# Reading a nanobody interface, mutation by mutation

The target, a response regulator transcription factor from Vibrio (possibly just one domain): MKCLVVDDHPIVGAAVKSTIGQLPYISAVDSEPSAEKALQLATSQHYDLLVLDVDLGDSNGFDFLTRIRARGYRGKVLFLSADKNAIHADTAMKLNANGFVYKSESLETLGGAIESILQGYSYFKFPHKDQQRQLGKPLSTREKMVLDYLIQGKGNADIAEVLSLSAKTVSTYKARILKKYNANNIVELITMLK

The starting nanobody: QVQLVESGGGLVQAGGSLRLSCAASGRSFSELMMAWFRQAPGKEREFVAAVKDEDLLIYADSVKGRFTISRDNAKNTVFLQMNSLKPEDTAVYYCAAGRNDKSMFLSLSRFYWGQGTQVTVSS

This is the structural model for those sequences.
């Protein structure tokens, strides 16, 4: 079994690679911090498992998955998330990923998740029930991307630059997100999602 | 020491939905791994879905996206919401309870079992 780890933080990617490489049925693990280089690797080489960070800096792991599947990838997919965010877990499931775990999980838990996925199971960690009630109505893909940056503390201008949108368009998405969560402002929204 | 009672089975047309419930009695429901298995005529009992702790969900790939497992610890109940049902989903569905185990679960001897509820999906 050959695995590709995509995480834009090289030290994290190396740690995940080291953990996965200890599993007896994993013969090779590559780690690539650049989403664009990882896309090229995954289309030029065979991988049985992708381990994708949700936050890839300039982009996100959900977008990466969509792009690589358009290029023919049909292997297993495990998402890692730094945050316990029910929207990310739900998105991973709706995108037909095979699993979703937190980066804070133990090495034993990560290994167990991968073992389960390779045996044909789907392995998903979800936040506590009270956090799931905060999802409210479904967010669009674009709304989810804007929300991810809002949670990171980015302002409208920074989000607009990263997503190639106008500041007005970002403000519109922000308002829609607040309405869907029944939140009065960003501070309240972030508090609801912790 | 754990008693499990399933309900909610029945006859439904393909594309339809059913919700199975399993009431659990006995010690420490919140500490148990709760699961659904199914057995079609002439086949071995197979895993469907499980919930461990309050936040770990495990699905067989054949039901992922169509079935949702959940638990209500206050009512000692586990649910299986089954949507987009297919004739291949026809089986006796069993509620199961096991100890919280970080290893792979596939040992049927580790579970307490209910009596089962029949689900029949007609074409």
């Amino acid at each position: 079994m050959k695995c590709l780890v995509v995480d834009d933080h090289p030290i994290v990617g190396a740690a995940v690679k080291s953990t996965i490489g200890q599993l007896p049925y994993i013969s090779a693990v590559d780690s690539e911090p650049s989403a664009e280089k990882a896309l090229q690797l995954a289309t030029s080489q065979h991988y049985d498992l992708l381990v994708l960070d949700v936050d890839l800096g300039d982009s996100n792991g959900f977008d990466f998955l969509t792009r690589i599947r358009a290029r023919g990838y049909r292997g297993k997919v495990l998402f890692l998330s730094a945050d316990k965010n029910a929207i990310h877990a739900d998105t991973a499931m709706k995108l037909n990923a095979n699993g979703f775990v937190y980066k804070s999980e133990s090495l034993e838990t990560l290994g167990g998740a991968i073992e389960s996925i390779l045996q044909g199971y789907s392995y998903f960690k979800f936040p506590h029930k009270d956090q799931q009630r905060q999802l409210g109505k479904p967010l669009s893909t674009r709304e989810k991307m804007v929300l991810d940056y809002l949670i990171q503390g980015k302002g409208n201008a920074d989000i607009a630059e990263v997503l190639s949108l106008s500041a007005k368009t970002v403000s519109t998405y922000k308002a829609r997100i607040l309405k869907k969560y029944n939140a009065n402002n960003i501070v309240e929204l972030i508090t609801m999602l912790k | 020491q754990v008693q499990l009672v399933e309900s909610g089975g029945g006859l439904v047309q393909a594309g339809g939905s059913l919700r199975l419930s399993c009431a659990a009695s006995g010690r420490s429901f919140s500490e148990l791994m709760m699961a659904w298995f199914r057995q079609a005529p002439g086949k071995e009992r197979e895993f469907v879905a499980a919930v461990k702790d309050e936040d770990l969900l495990i699905y067989a790939d054949s039901v992922k996206g169509r079935f949702t497992i959940s638990r209500d610890n206050a009512k000692n109940t586990v649910f299986l919401q089954m949507n987009s049902l297919k004739p291949e989903d026809t089986a006796v569905y069993y509620c199961a309870a096991g100890r919280n185990d970080k290893s792979m679960f596939l040992s049927l001897s580790r579970f307490y079992w209910g009596q089962g509820t029949q689900v029949t999906v007609s074409s």

At the outset, the nanobody's CDR2 loop pairs backbone to backbone with the target strand Ser122–Lys125, while framework residues Phe47 and Lys64 reach target Tyr121 and Asn96, respectively. Numbering is sequential along each chain, not an antibody scheme, and every mutation is in the nanobody.

All structures and outcomes here are computed predictions, untested by experiment. Each variant is built on and compared with the current lead, initially the starting nanobody.

## Variant 1

Q: Is the Lys52Asp + Phe105Tyr variant predicted to bind less well than the current lead?

A: Yes, less well. Neither Lys52 in CDR2 nor Phe105 in CDR3 has a steady target contact in the lead. The variant cannot be placed reliably, so contacts do not explain the loss.

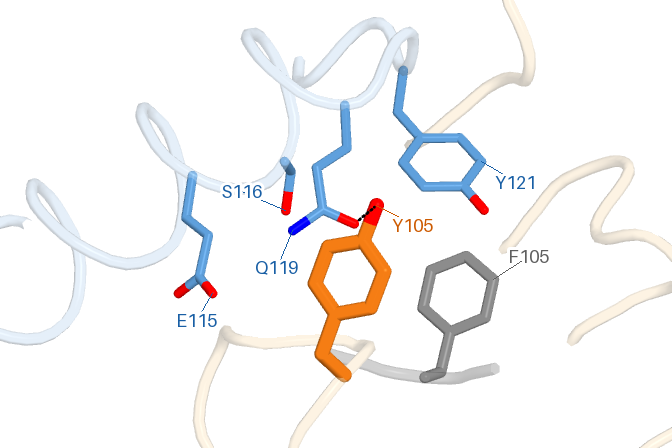
Phe105Tyr near target Glu115, Ser116, Gln119 and Tyr121, with the old side chain gray, the new one orange and target residues blue. Here and below, any dashes link polar atoms that lie close in one sampled model; only those that persist from model to model count as bonds in the text.

## Variant 2

Q: What is the predicted binding outcome of Asp55Gly + Leu56Tyr?

A: A reduction. In the lead's CDR2, Asp55 forms a salt bridge with target Lys125, and Leu56 rests against target Tyr123 and Lys125. Glycine removes the charge and tyrosine adds bulk, but with no dependable pose, neither can be singled out.

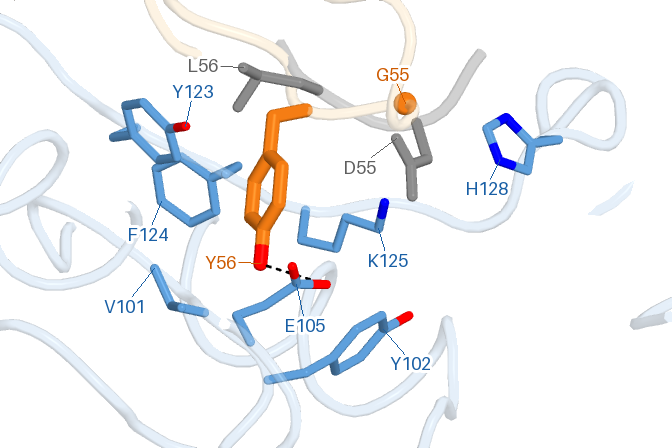
Asp55Gly + Leu56Tyr near target Tyr123, Phe124, Lys125 and His128.

## Variant 3

Q: Does Leu56Phe + Ile58Val give the target a stronger predicted partner?

A: No, a weaker one. Both original CDR2 side chains lean on target Tyr123. Enlarging one and shortening the other may spoil that fit, though the variant's placement is too uncertain to tell.

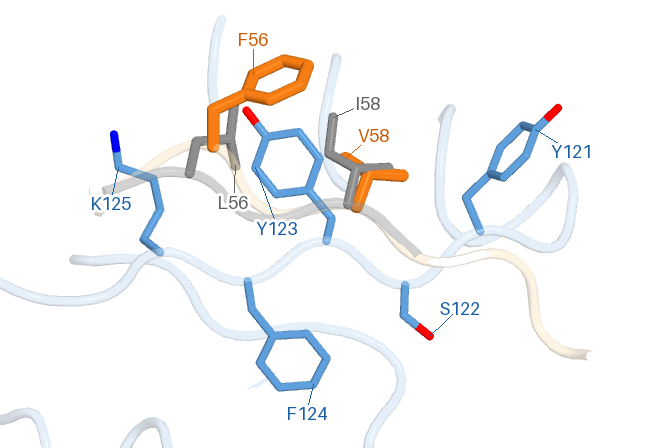
Leu56Phe + Ile58Val overlaid on the lead's pose, beside target Tyr121 through Lys125.

## Variant 4

Q: Suppose Asp55Leu is swapped in. Is that a predicted upgrade for binding?

A: No, more of a wash, and the lead stays. Leucine gives up the salt bridge to target Lys125, keeps the backbone hydrogen bond and packing with target Phe126, and adds packing on target His128. Elsewhere, nanobody Tyr59 and Arg71 lose their contacts with target Met93 and Lys129, respectively. The salt bridge appears replaceable.

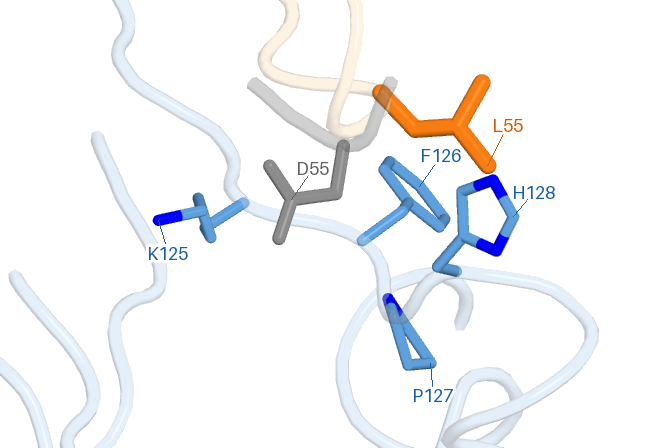
Asp55Leu beside target Lys125, Phe126, Pro127 and His128.

## Variant 5

Q: True or false: the Tyr59Asn + Leu106Ile variant is expected to bind less tightly than the lead.

A: True, less tightly. Tyr59 in CDR2 lies against target Met93 and pairs with the backbone of target Ser122, while Leu106 in CDR3 has no steady contact. Losing the ring is a plausible cause, but the mutations come together and yield no trustworthy pose.

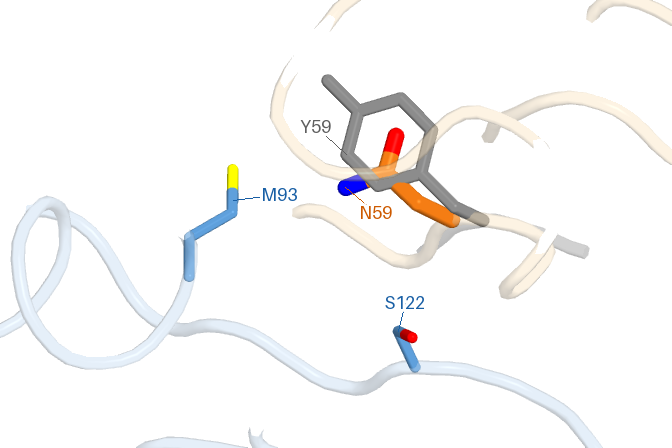
Tyr59Asn near target Met93 and Ser122.

## Variant 6

Q: Any predicted binding benefit from Asp55Ser + Ile58Leu?

A: None; the pair is a liability. Serine cannot form the salt bridge to target Lys125, and leucine reshapes the side chain touching target Tyr123. Variant 4 tolerates losing that bridge, so charge alone is an unlikely explanation. No reliable pose emerges to settle it.

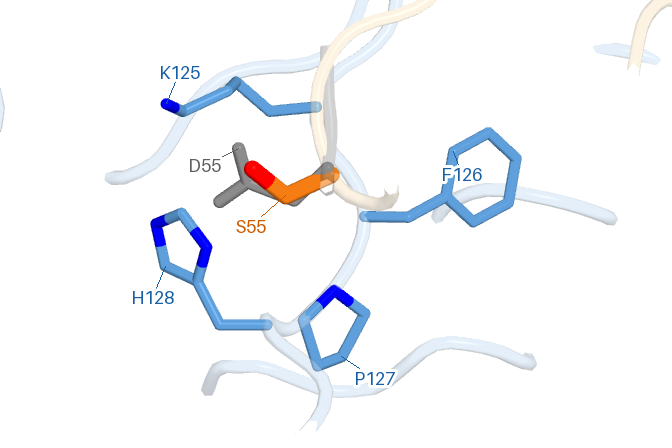
Asp55Ser beside target Lys125, Phe126, Pro127 and His128.

## Variant 7

Q: Is the Lys52Asp + Leu56Gly variant predicted to bind less well than the lead?

A: No, better, and it becomes the current lead. Asp52 hydrogen-bonds to target Tyr123, where lysine had no steady contact, while Gly56 only grazes the strand. The pose shifts: nanobody Glu54 gains a backbone hydrogen bond to target Lys125 but nears the like-charged target Glu105. Nanobody Asp55 and Asp61 lose their backbone bonds, and Asp61 its salt bridge to target Lys76.

Since Asp52 also appears in the weaker variant 1, its value may depend on the room or flexibility that glycine provides.

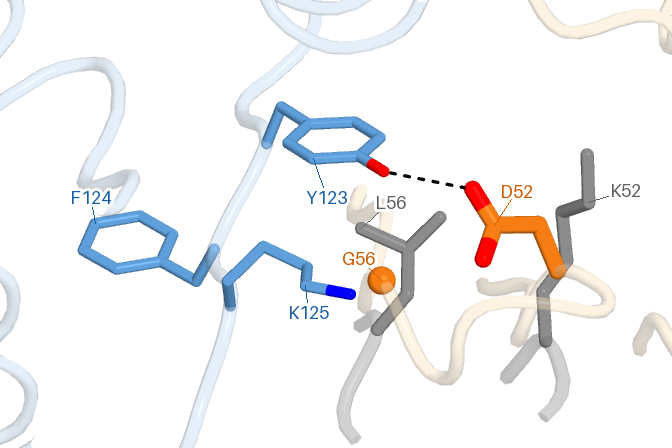
Lys52Asp + Leu56Gly beside target Tyr123, Phe124 and Lys125.

## Variant 8

Q: What is the predicted binding outcome of Tyr59Ala + Leu106Ile?

A: A large reduction, with no convincing pose. Alanine could in principle keep Tyr59's backbone bond to target Ser122, so the missing ring may matter. However, Leu106Ile is present both here and in variant 5 and could share the blame.

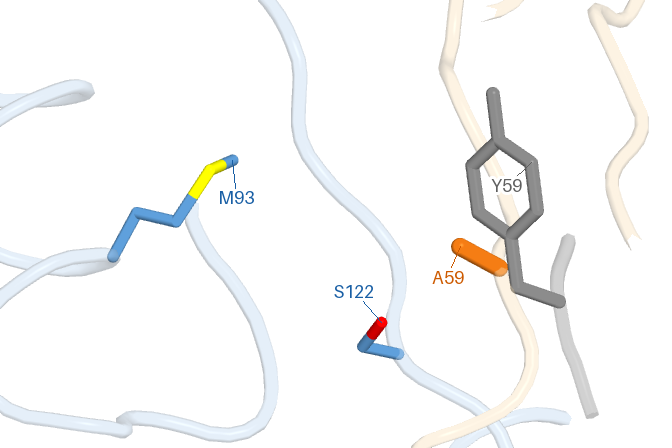
Tyr59Ala near target Met93 and Ser122.

## Variant 9

Q: Does Ile58Arg + Ser103Arg give the target a stronger predicted partner?

A: Yes, a stronger one, which takes over as the lead. Arg58 keeps the packing on target Tyr123 and adds a hydrogen bond to target Ser116, as suits a long side chain with a polar tip. In CDR3, Ser103 only brushes target Glu115, whereas Arg103 packs against it and forms a salt bridge.

The pose shifts, and target Ser122 trades a hydrogen bond with nanobody Lys64 for one with the Tyr59 backbone. Neither arginine can be credited alone.

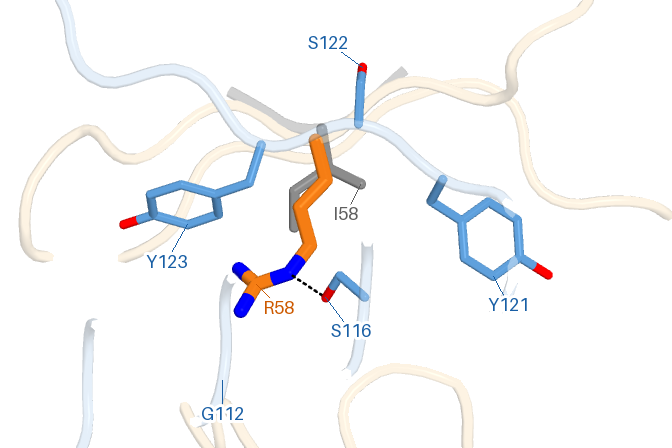
Ile58Arg near target Gly112, Ser116, Tyr121 and Tyr123.

## Variant 10

Q: Suppose Arg103Tyr is swapped in. Is that a predicted upgrade for binding?

A: No, a downgrade. The ring spreads over target Leu23, Gly111, Gly112 and Glu115, but the salt bridge is gone. Nanobody Lys102 gains packing on target Glu108, while nanobody Phe105 loses it on target Tyr121. This acidic helix seems to prefer a positive charge to broader packing.

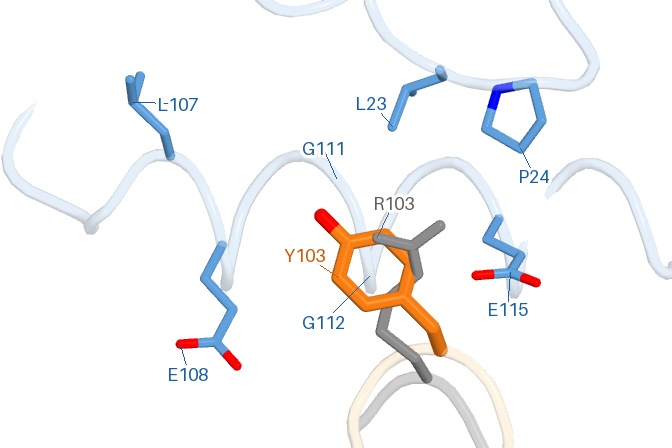
Arg103Tyr near target Leu23, Gly111, Gly112 and Glu115.

## Variant 11

Q: True or false: the Tyr59Phe variant is expected to bind less tightly than the lead.

A: False; it is predicted to bind more tightly and becomes the lead. Phe59 keeps the backbone pairing with target Ser122 but loses its other bond to that serine and its packing on target Met93. Nanobody Lys64 now packs on and hydrogen-bonds to the serine. Removing the hydroxyl may let the lysine settle in.

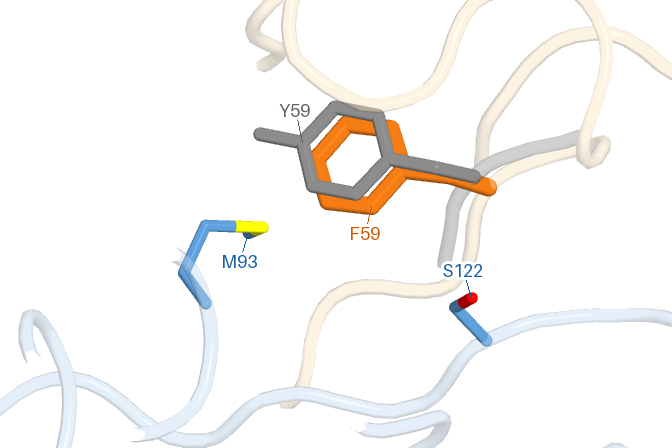
Tyr59Phe near target Met93 and Ser122.

## Variant 12

Q: Any predicted binding benefit from Asp55Asn + Phe59Tyr?

A: None; the pair is a major liability. Asp55 hardly touches the target in the lead, whereas Asn55 bonds to the backbone of target Phe126, and nanobody Glu54 gains a salt bridge to target Lys125. With Tyr59 back, though, nanobody Lys64 loses its bond to target Ser122 and its packing on target Met93. This mirrors variant 11 and implicates the hydroxyl, although Asn55 may contribute.

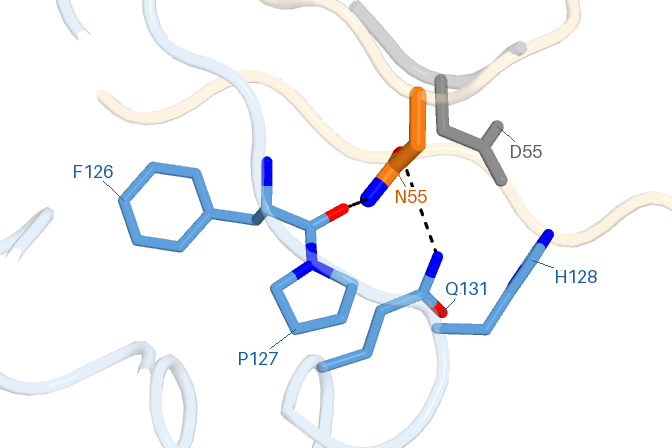
Asp55Asn near target Phe126, Pro127, His128 and Gln131.

## Variant 13

Q: Is the Leu57Phe + Phe59Ile variant predicted to bind less well than the lead?

A: Yes, far less well. Both CDR2 positions keep their backbone pairing, and Phe57 extends its packing from target Phe126 to Met93 and Phe124. Nanobody Glu54 gains a salt bridge to target Lys125, but nanobody Lys64 loses touch with target Met93, and nanobody Asp101 approaches the like-charged target Glu108. An intact backbone pairing is evidently not enough.

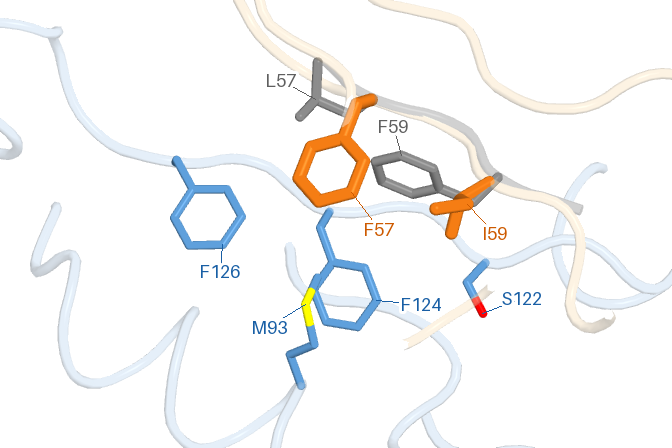
Leu57Phe + Phe59Ile near target Met93, Ser122, Phe124 and Phe126.

## Variant 14

Q: What is the predicted binding outcome of Leu57Phe alone?

A: A reduction. Like leucine, Phe57 pairs with the backbone of target Phe124 and rests on target Phe126, so the contacts do not explain the loss. The steeper fall in variant 13 suggests that Ile59 carries its own cost.

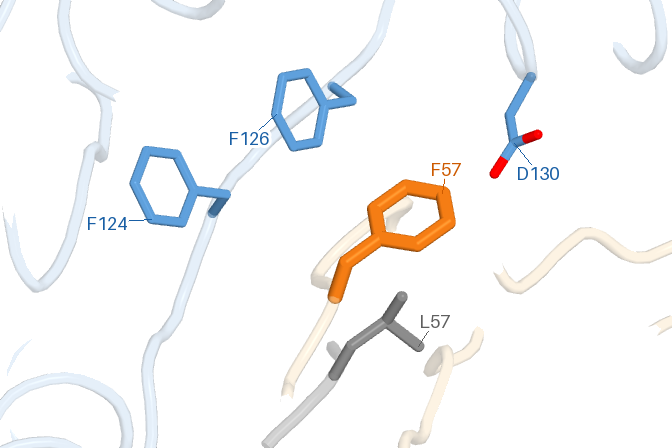
Leu57Phe near target Phe124, Phe126 and Asp130.

## Variant 15

Q: Does Glu54Asp + Asp55Asn give the target a stronger predicted partner?

A: No, an equivalent one, so the lead stays. The shorter Asp54 trades hydrogen bonds to target Thr109 and Lys125 for a salt bridge to that lysine and a bond to target His128, still close to the acidic target Glu105. Asn55 bonds to target Gln131 and the backbone of target Pro127, while nanobody Lys64 loses its packing on target Met93. Gains and losses apparently cancel.

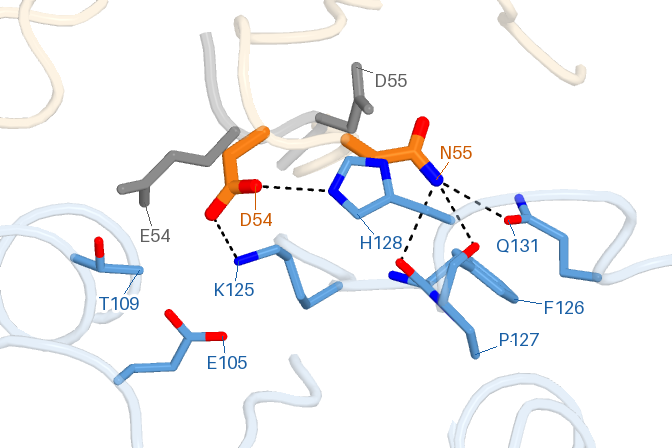
Glu54Asp + Asp55Asn near target Glu105, Thr109, Lys125, Pro127, His128 and Gln131.

## Variant 16

Q: Suppose Glu54Asp + Phe105Tyr is swapped in. Is that a predicted upgrade for binding?

A: No, a downgrade. Asp54 again gains a salt bridge to target Lys125 and loses the bond to target Thr109. Tyr105, like the phenylalanine before it, only skims the surface. Nanobody Asp52 loses its bond to target Tyr123, and nanobody Lys102 its packing on target Thr109. These losses may outweigh the bridge, but neither mutation is tested alone.

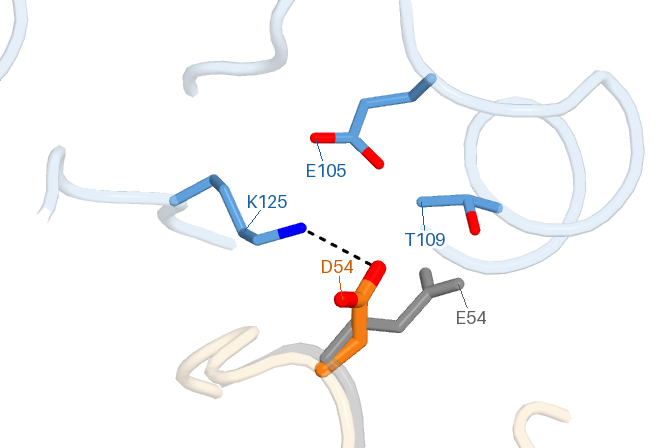
Glu54Asp near target Glu105, Thr109 and Lys125.

## What this target wants

The best design is variant 11, carrying Lys52Asp + Leu56Gly + Ile58Arg + Tyr59Phe + Ser103Arg: QVQLVESGGGLVQAGGSLRLSCAASGRSFSELMMAWFRQAPGKEREFVAAVDDEDGLRFADSVKGRFTISRDNAKNTVFLQMNSLKPEDTAVYYCAAGRNDKRMFLSLSRFYWGQGTQVTVSS

It is predicted to bind far better than the starting nanobody, with moderate confidence in the modelled interface.

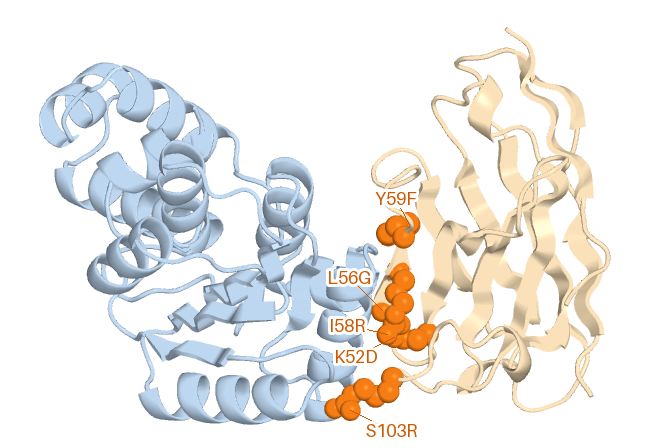
The final complex, with the target pale blue, the nanobody pale orange and side chains that differ from the start as orange spheres.

The predictions favor a CDR2 that pairs with the target strand, using Leu57 opposite target Phe124 and Phe59 opposite target Ser122. Around target Tyr123, they favor a hydrogen-bond acceptor at nanobody position 52 together with glycine at 56, and a long, polar-tipped Arg58 that also reaches target Ser116. Nanobody Phe47 and Leu106 supply hydrophobic cover for target Tyr121, while nanobody Lys64 engages target Met93, Asn96, Ala97 and Ser122.

At nanobody position 103, arginine is favored over tyrosine, perhaps for its charge, although the final model shows it resting on target Gly111 without the salt bridge to target Glu115.

The predictions argue against phenylalanine at nanobody position 57 and a hydroxyl on the ring at 59. Non-aromatic residues at 59 and tyrosine at 105 also fare poorly, though only tested alongside other mutations. Extra contacts alone are a poor guide: no variant that gains a salt bridge from nanobody position 54 to target Lys125 improves predicted binding.